Biochemist: The target is a cyclophilin-like domain-containing protein from Pseudomonadota, possibly a single domain of it: MGQAIVIRFEGRAIAAALDDTPDARAFAALLPLTLTLEDYAATEKIADLPSKLPARDAATGHTPSVGDIAYYAPWGNLAIFHKPFRHSPGLVKLGRLTEEGDVARLAKPGSVRVEIAKAP

The starting binder is a nanobody: QVQLVESGGGLVQPRGSLRLSCAASGFTIKIYSMSWYRQAPGKEREMVSTIRHNGRKTNYSDSVKGRFTISRDNAKNTVYLHMNSLKPEDTAVYYCNARNLSEDPWGQGTQVTVSS

Modelled complex:
Amino acid sequence: MGQAIVIRFEGRAIAAALDDTPDARAFAALLPLTLTLEDYAATEKIADLPSKLPARDAATGHTPSVGDIAYYAPWGNLAIFHKPFRHSPGLVKLGRLTEEGDVARLAKPGSVRVEIAKAP
Amino acid sequence: QVQLVESGGGLVQPRGSLRLSCAASGFTIKIYSMSWYRQAPGKEREMVSTIRHNGRKTNYSDSVKGRFTISRDNAKNTVYLHMNSLKPEDTAVYYCNARNLSEDPWGQGTQVTVSS
């Protein structure tokens, strides 16, 4: 069972679940984090992580779905997808947002400061 | 239609300089990380340099670090590669590209030839 997490921004809290994988566990070990998420490519919000993840599966890559939380190994950034995208080498899925409506809240244009923490 | 058009290549003497341009049309580069690649005859295409969408981070391959500078002008929808201290091993066709563009267009590239 993967780690449940919460992403807090603008007085709101949205729920997410990490996968039960070594990279997802490595990401969870960095929490809590305060990050500024920025728009990228009209498909995702991104922020640099303070340290690199092992990225064991980066060579395999990942095809992102709406709501996926992923790590892009070449730049060392977290990515939260609000649109699907074609298969991407270097991308490692960490988990996903668990509530359908929450993706739209995070997808609003503009940078947003978030706090990410393990769920109680 | 998404297009990337590279220009500015040419024949140059060793230790010379060139500025390459990559003009984008059909999309705005403003929200994309942009990269330069090169391909010499008989070799695989290799990354030369990349610049984050907001311009705050750049990366360079070890072979060009300190000699090449990538920059972007979002208002002109254009990315540049300033190449200094050119060497014969820099001879290649140079291409630009955008990460996560829904199409993955490659242009014709621009030839850089550094005489030996």

What does the site look like?

Structural biologist: The target offers aromatics (Tyr40, Tyr72, Trp75, Phe85), prolines (Pro74, Pro89) and charged residues, including Glu44, Asp48 and Arg86. All structures and binding outcomes here come from computation, not measurement. Numbering runs sequentially along each chain, without an antibody scheme. Each variant is built on and compared with the best design so far, the reference.

Biochemist: What does the binder swap Asp104Ile do in CDR3?

Structural biologist: It is predicted to bind worse than the start, which remains the reference. A negative charge gives way to a branched hydrocarbon, but neither design can be placed reliably on the target, so contacts offer no explanation.

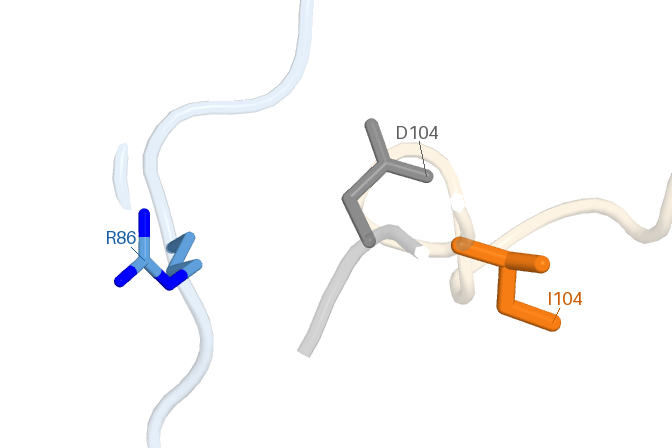
Asp104Ile near target Arg86, with the old side chain gray, the new one orange and the target blue. Dashes in these pictures mark polar contacts in a single prediction; the text counts only contacts that most of the models share.

Biochemist: And Arg52His, in CDR2?

Structural biologist: Predicted affinity decreases, so Arg52 stays. Histidine is shorter and mostly uncharged, though with the binding geometry still uncertain, I cannot point to a lost interaction.

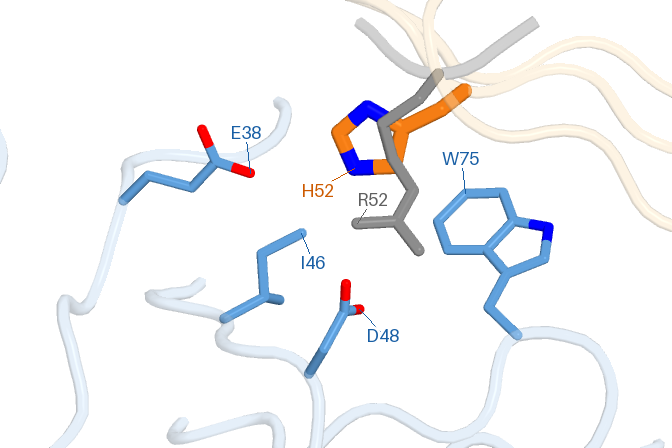
Arg52His with target Glu38, Ile46, Asp48 and Trp75.

Biochemist: What about Ser102Glu, in CDR3?

Structural biologist: This variant is predicted to bind better and becomes the reference. The complex now has a credible arrangement, with a backbone hydrogen bond linking Glu102 to target Arg86. A negative charge near that arginine may help, although no salt bridge between them appears.

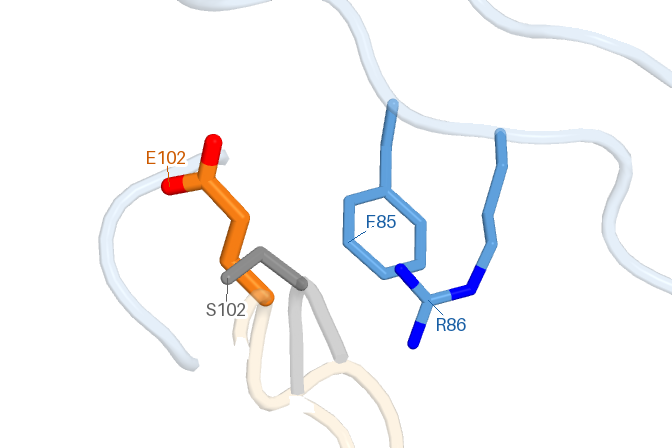
Ser102Glu beside target Phe85 and Arg86.

Biochemist: Suppose Tyr32Phe, Ser33Trp, Arg52Glu and Leu101Ile come together, across all three CDRs.

Structural biologist: That is expected to be a much weaker binder and is dropped. In the reference, Tyr32 rests on target Ala41, while Ser33 and Leu101 have backbone hydrogen bonds to target Tyr40 and Arg86, respectively. Arg52 forms a salt bridge with target Asp48, lies against target Trp75 and hydrogen-bonds to target Asn77. The variant has no dependable placement. Glutamate might repel that aspartate and tryptophan might crowd the interface, but no swap is isolated.

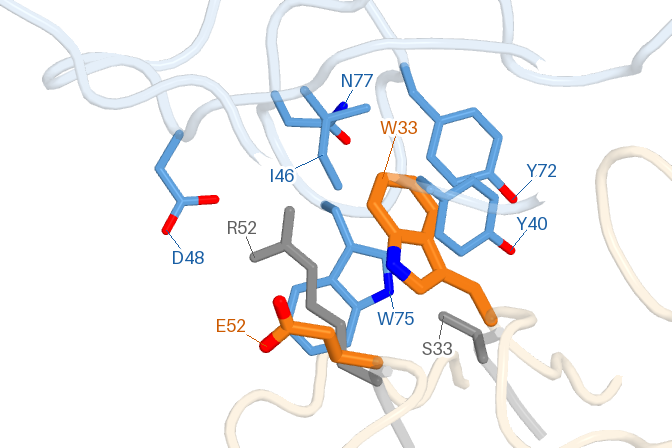
Ser33Trp and Arg52Glu among target Tyr40, Asp48, Trp75 and Asn77.

Biochemist: How do Leu101Pro and Asp104Glu fare in CDR3?

Structural biologist: Predicted affinity increases greatly, and both enter the reference. Where leucine offered a backbone hydrogen bond, Pro101 nestles against target Thr43 and Phe85 and bonds backbone to backbone with target Arg86. Its ring may hold the loop in a suitable shape. Glu104 gives up the aspartate's salt bridge to target Arg86 and finds no lasting partner. Elsewhere, binder Arg99 gains packing on target Phe85, while CDR1 loses some contacts. Proline looks the likelier contributor, but the swaps are not separated.

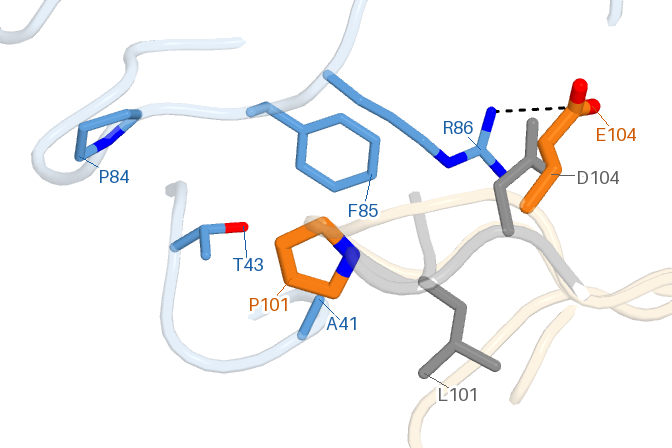
Leu101Pro and Asp104Glu near target Thr43, Phe85 and Arg86, with the old binder overlaid on the new pose.

Biochemist: What happens with Arg56Gly in CDR2 plus Arg99Tyr in CDR3?

Structural biologist: The pair is predicted to bind far more weakly, so the reference stands. Position 56 has no persistent contact before or after. Tyr99 keeps arginine's packing against target Tyr40, Tyr72 and Phe85, but trades a hydrogen bond to target Ser88 for packing. Binder Ile31 and Tyr32 both lose their hold on target Ala41. Glycine might loosen CDR2, though the contacts leave the cause unclear.

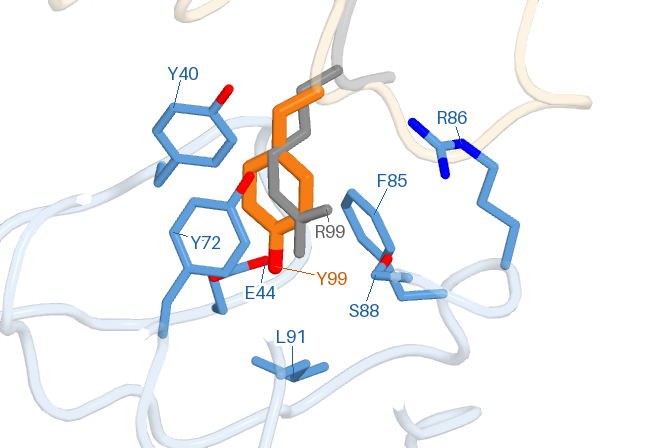
Arg99Tyr among target Tyr40, Tyr72, Phe85 and Ser88.

Biochemist: And Arg99Tyr paired with Ser33Gly in CDR1?

Structural biologist: This pair is predicted to bind more tightly and is carried forward. Gly33 preserves serine's backbone hydrogen bond to target Tyr40. Tyr99 touches the same aromatics as arginine and now reaches target Trp75 too. Removing the serine side chain may let the ring settle deeper among them, so tyrosine's value seems to depend on the accompanying swap.

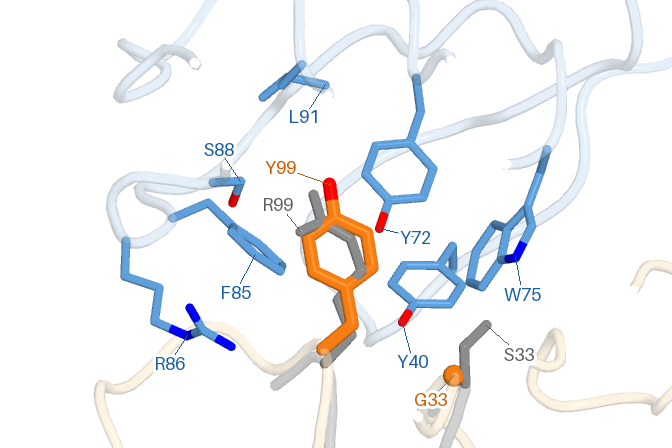
Arg99Tyr and Ser33Gly with target Tyr40, Tyr72, Trp75 and Phe85.

Biochemist: What does Glu103Gly do alone, in CDR3?

Structural biologist: Predicted affinity decreases sharply, and the reference is unchanged. Glu103 lies against target Arg86 and forms a salt bridge with it; with glycine, the binder's position becomes uncertain. In this background, the loop may need that charge pair or may not tolerate extra flexibility.

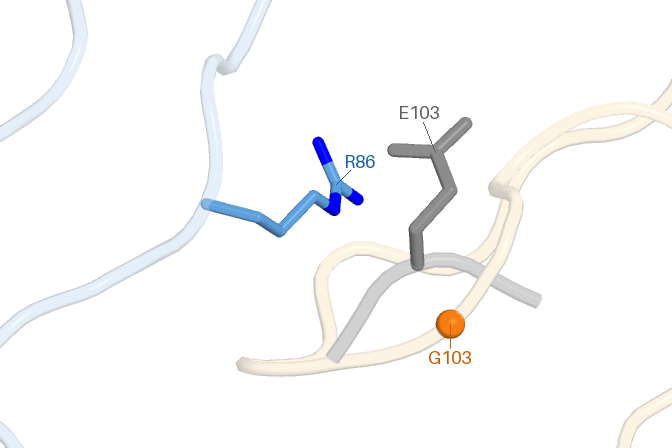
Glu103Gly beside target Arg86.

Biochemist: How about Lys30Arg in CDR1 with Arg56Gly?

Structural biologist: The variant is predicted to bind much worse and is set aside. Neither residue at position 30 steadily engages the target. In this reference, however, Arg56 has a salt bridge to target Glu38, which glycine removes. Binder Ile31 also loses target Ala41, and binder Lys57 exchanges packing on target Trp75 for a salt bridge to target Asp48. The new contacts apparently do not compensate.

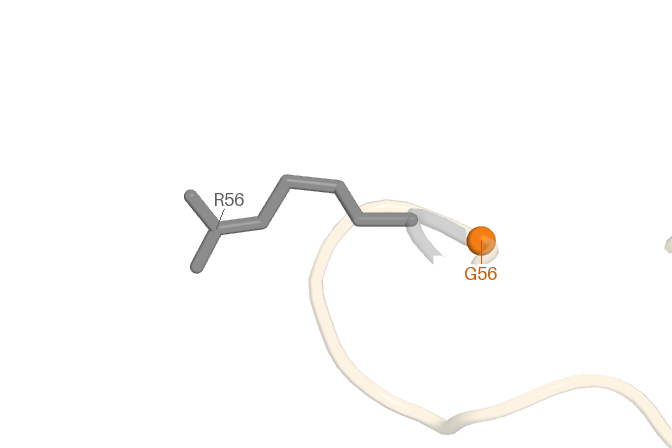
Arg56Gly, with the old binder overlaid on the new pose and no target residue near enough to draw.

Biochemist: And Asn54Lys, in CDR2?

Structural biologist: It is expected to be a far weaker binder, so Asn54 stays. Neither side chain holds on to the target, which suggests an indirect effect. Binder Ile31 and Tyr32 come off target Ala41 and polar contacts around CDR2 rearrange, but that does not clearly explain so large a change.

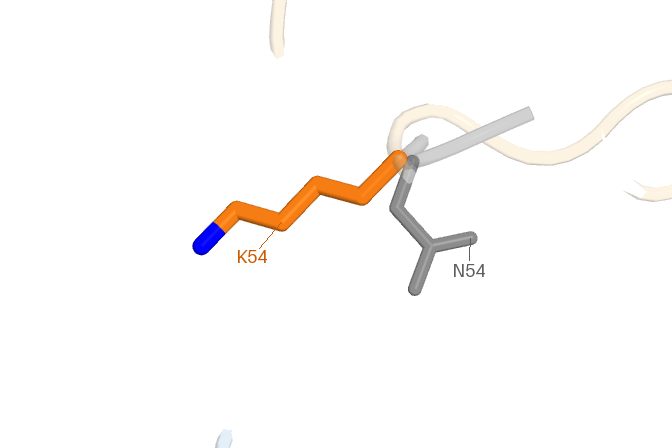
Asn54Lys, with no target residue close enough to show.

Biochemist: What comes of Ile31Val with Tyr32Ile, in CDR1?

Structural biologist: Predicted affinity decreases steeply, and neither is kept. Both original side chains lean on target Ala41, whereas the variant lacks a well-defined binding mode. The replacements are hydrophobic but smaller, and shrinking both may remove support that this reference needs.

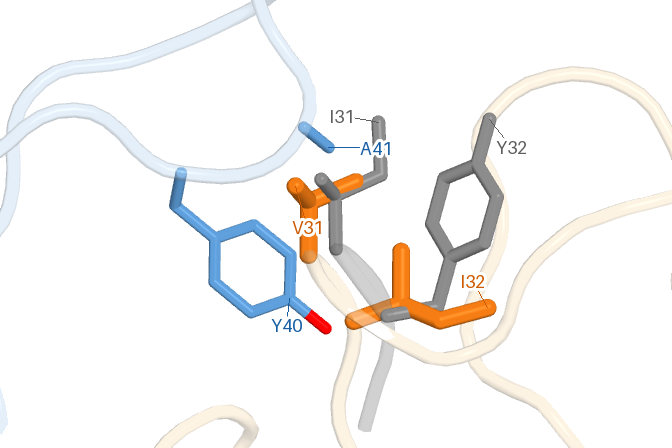
Ile31Val and Tyr32Ile near target Tyr40 and Ala41.

Biochemist: What if Ile31Ser, His53Pro, Arg56Gly and Glu103Gly are combined?

Structural biologist: The combination is expected to be a stronger binder and becomes the reference. In CDR2, Pro53 keeps histidine's contact with target Tyr40 and adds target Trp75; proline rings often sit well on aromatic faces. Ser31 only grazes target Tyr40, and CDR1's packing on target Ala41 goes. So do the salt bridges from positions 56 and 103, though Gly103 has a backbone hydrogen bond to target Arg86. Meanwhile, binder Tyr37 meets target Ala59, and binder Met47 and Thr50 meet target Pro74.

Both glycines appear in earlier variants with much lower predicted affinity. The new packing may make those salt bridges dispensable, but no single swap can take the credit.

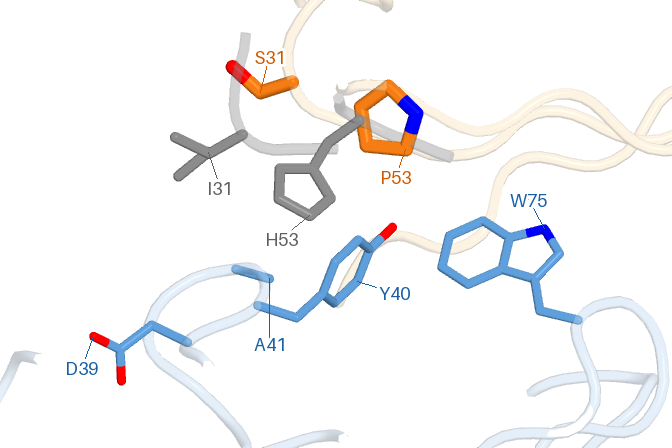
His53Pro and Ile31Ser with target Asp39, Tyr40, Ala41 and Trp75.

Biochemist: What about Tyr99Lys and Pro101Ile?

Structural biologist: Together they are predicted to bind far worse and are discarded. Tyr99 sits among the target's aromatics and hydrogen-bonds to target Glu44, while Pro101 covers target Thr43 and Phe85. Without these rings, no convincing complex emerges. Lysine probably fills the pocket poorly, and isoleucine lacks proline's backbone restraint.

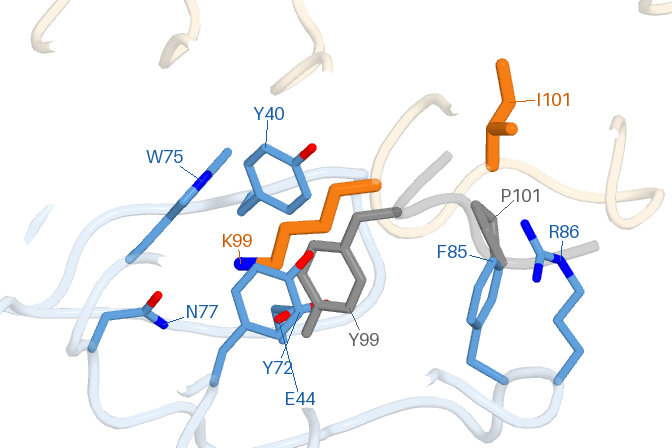
Tyr99Lys and Pro101Ile among target Tyr40, Glu44, Trp75, Phe85 and Arg86.

Biochemist: And Ile51Tyr in CDR2 with Tyr99Trp?

Structural biologist: This variant is predicted to bind much more weakly, leaving the reference in place. Position 51 only brushes target Trp75 either way. Trp99 retains the aromatic contacts, but hydrogen-bonds to target Ser88 instead of target Glu44 and loses target Leu91. Binder Tyr37 also leaves target Ala59. The pocket may prefer tyrosine's size and hydroxyl, or added bulk at 51 may disturb CDR2.

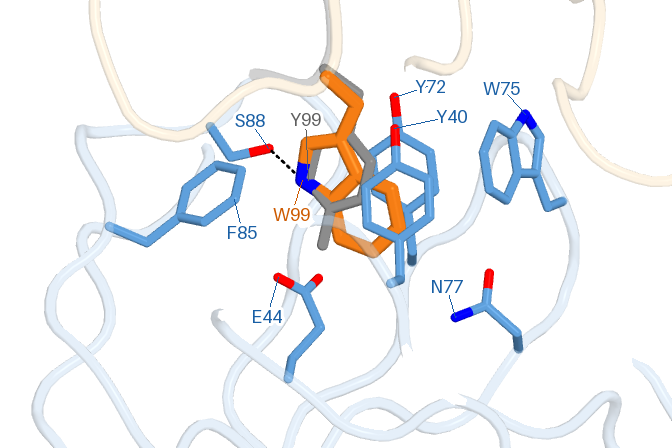
Tyr99Trp with target Tyr40, Glu44, Tyr72, Trp75, Phe85 and Ser88.

Biochemist: How does Ala98Asp do, in CDR3?

Structural biologist: Predicted affinity decreases greatly, so alanine remains. Its backbone hydrogen bond to target Arg86 disappears, and aspartate merely skims target Tyr40. Binder contacts with target Ala59, Pro74 and Pro89 are also lost. A carboxylate with no charged partner may be hard to accommodate here, shifting the binder.

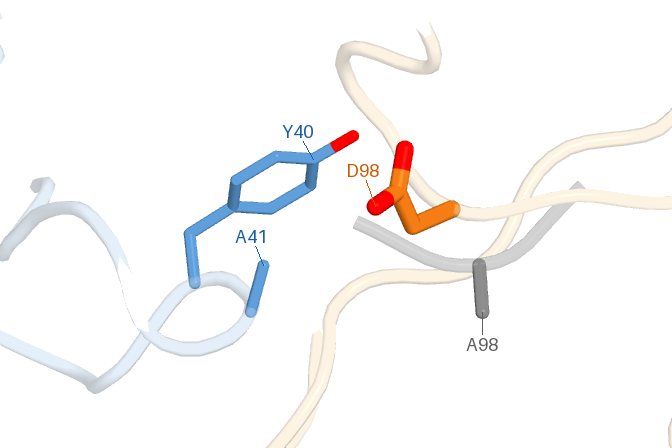
Ala98Asp near target Tyr40 and Ala41, with the old binder overlaid on the new pose.

Biochemist: What follows from Ser35Pro in CDR1 with Gly103Tyr?

Structural biologist: A much weaker binder is expected, and neither swap is adopted. Pro35 loses serine's light contact with target Tyr72 and Pro74. Tyr103 keeps the backbone hydrogen bond to target Arg86 without adding packing. Binder Pro53 separates from target Trp75, and binder Tyr37 from target Ala59. Proline may distort the strand leaving CDR1, though tyrosine could also contribute.

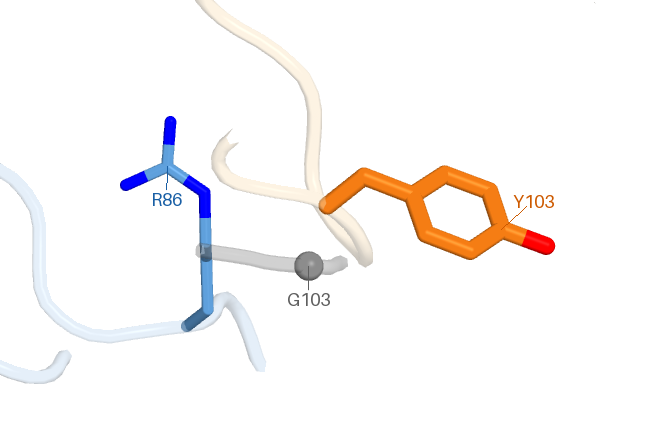
Gly103Tyr beside target Arg86.

Biochemist: And Tyr32Leu with Ile51Leu?

Structural biologist: That is predicted to bind worse, so the reference holds. Both positions make only glancing contact before and after, 32 around target Tyr40 and 51 at target Trp75. Binder Tyr37 and Asn97 lose target Ala59 and Pro89, respectively, while binder Pro101 gains target Ala41. The original side chains may help by supporting the loops.

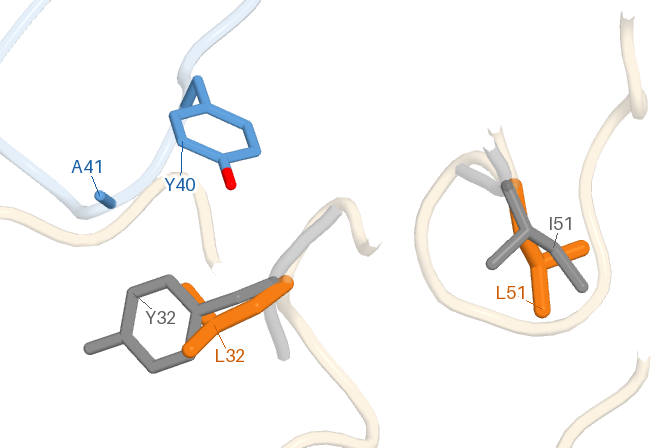
Tyr32Leu and Ile51Leu with target Tyr40 and Ala41.

Biochemist: Which design is best overall?

Structural biologist: The one carrying Ile31Ser, Ser33Gly, His53Pro, Arg56Gly, Arg99Tyr, Leu101Pro, Ser102Glu, Glu103Gly and Asp104Glu. It is predicted to bind far more tightly than the start, with a confidently modelled interface: QVQLVESGGGLVQPRGSLRLSCAASGFTIKSYGMSWYRQAPGKEREMVSTIRPNGGKTNYSDSVKGRFTISRDNAKNTVYLHMNSLKPEDTAVYYCNAYNPEGEPWGQGTQVTVSS

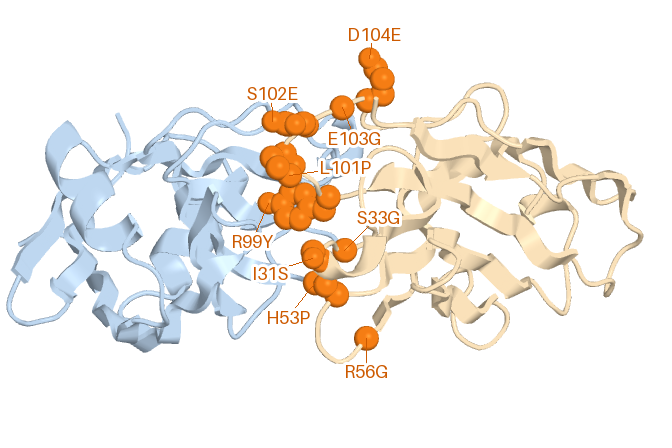
The whole final complex, with the target pale blue, the binder pale orange and side chains that differ from the start as orange spheres.

Biochemist: So what does this target want from a binder?

Structural biologist: The predictions favor tyrosine at binder position 99, filling the pocket of target Tyr40, Tyr72, Trp75 and Phe85 and hydrogen-bonding to target Glu44, accompanied by glycine at binder position 33. They favor a CDR3 that holds target Arg86 through backbone hydrogen bonds at 98 and 100 to 103, with small alanine at 98, rigid proline at 101 and glutamate at 102.

In CDR2, they favor a long, positive Arg52 against target Asp48, with compact Thr50 and Pro53 against target Trp75. The binder's framework extends the interface, placing hydrophobic Tyr37, Met47 and Trp106 on target Ala59, Pro74 and Pro89, respectively. Binder Glu44 remains near target Asp57, a possible repulsion that no variant tests.

The predictions disfavor histidine at binder position 52, lysine at 54, aspartate at 98 and isoleucine at 104, along with the combinations that replace Tyr99 or Tyr32 or put proline at 35. Glycines at 56 and 103 are favored only alongside Ser31 and Pro53, so giving up those salt bridges looks affordable only when other contacts take over.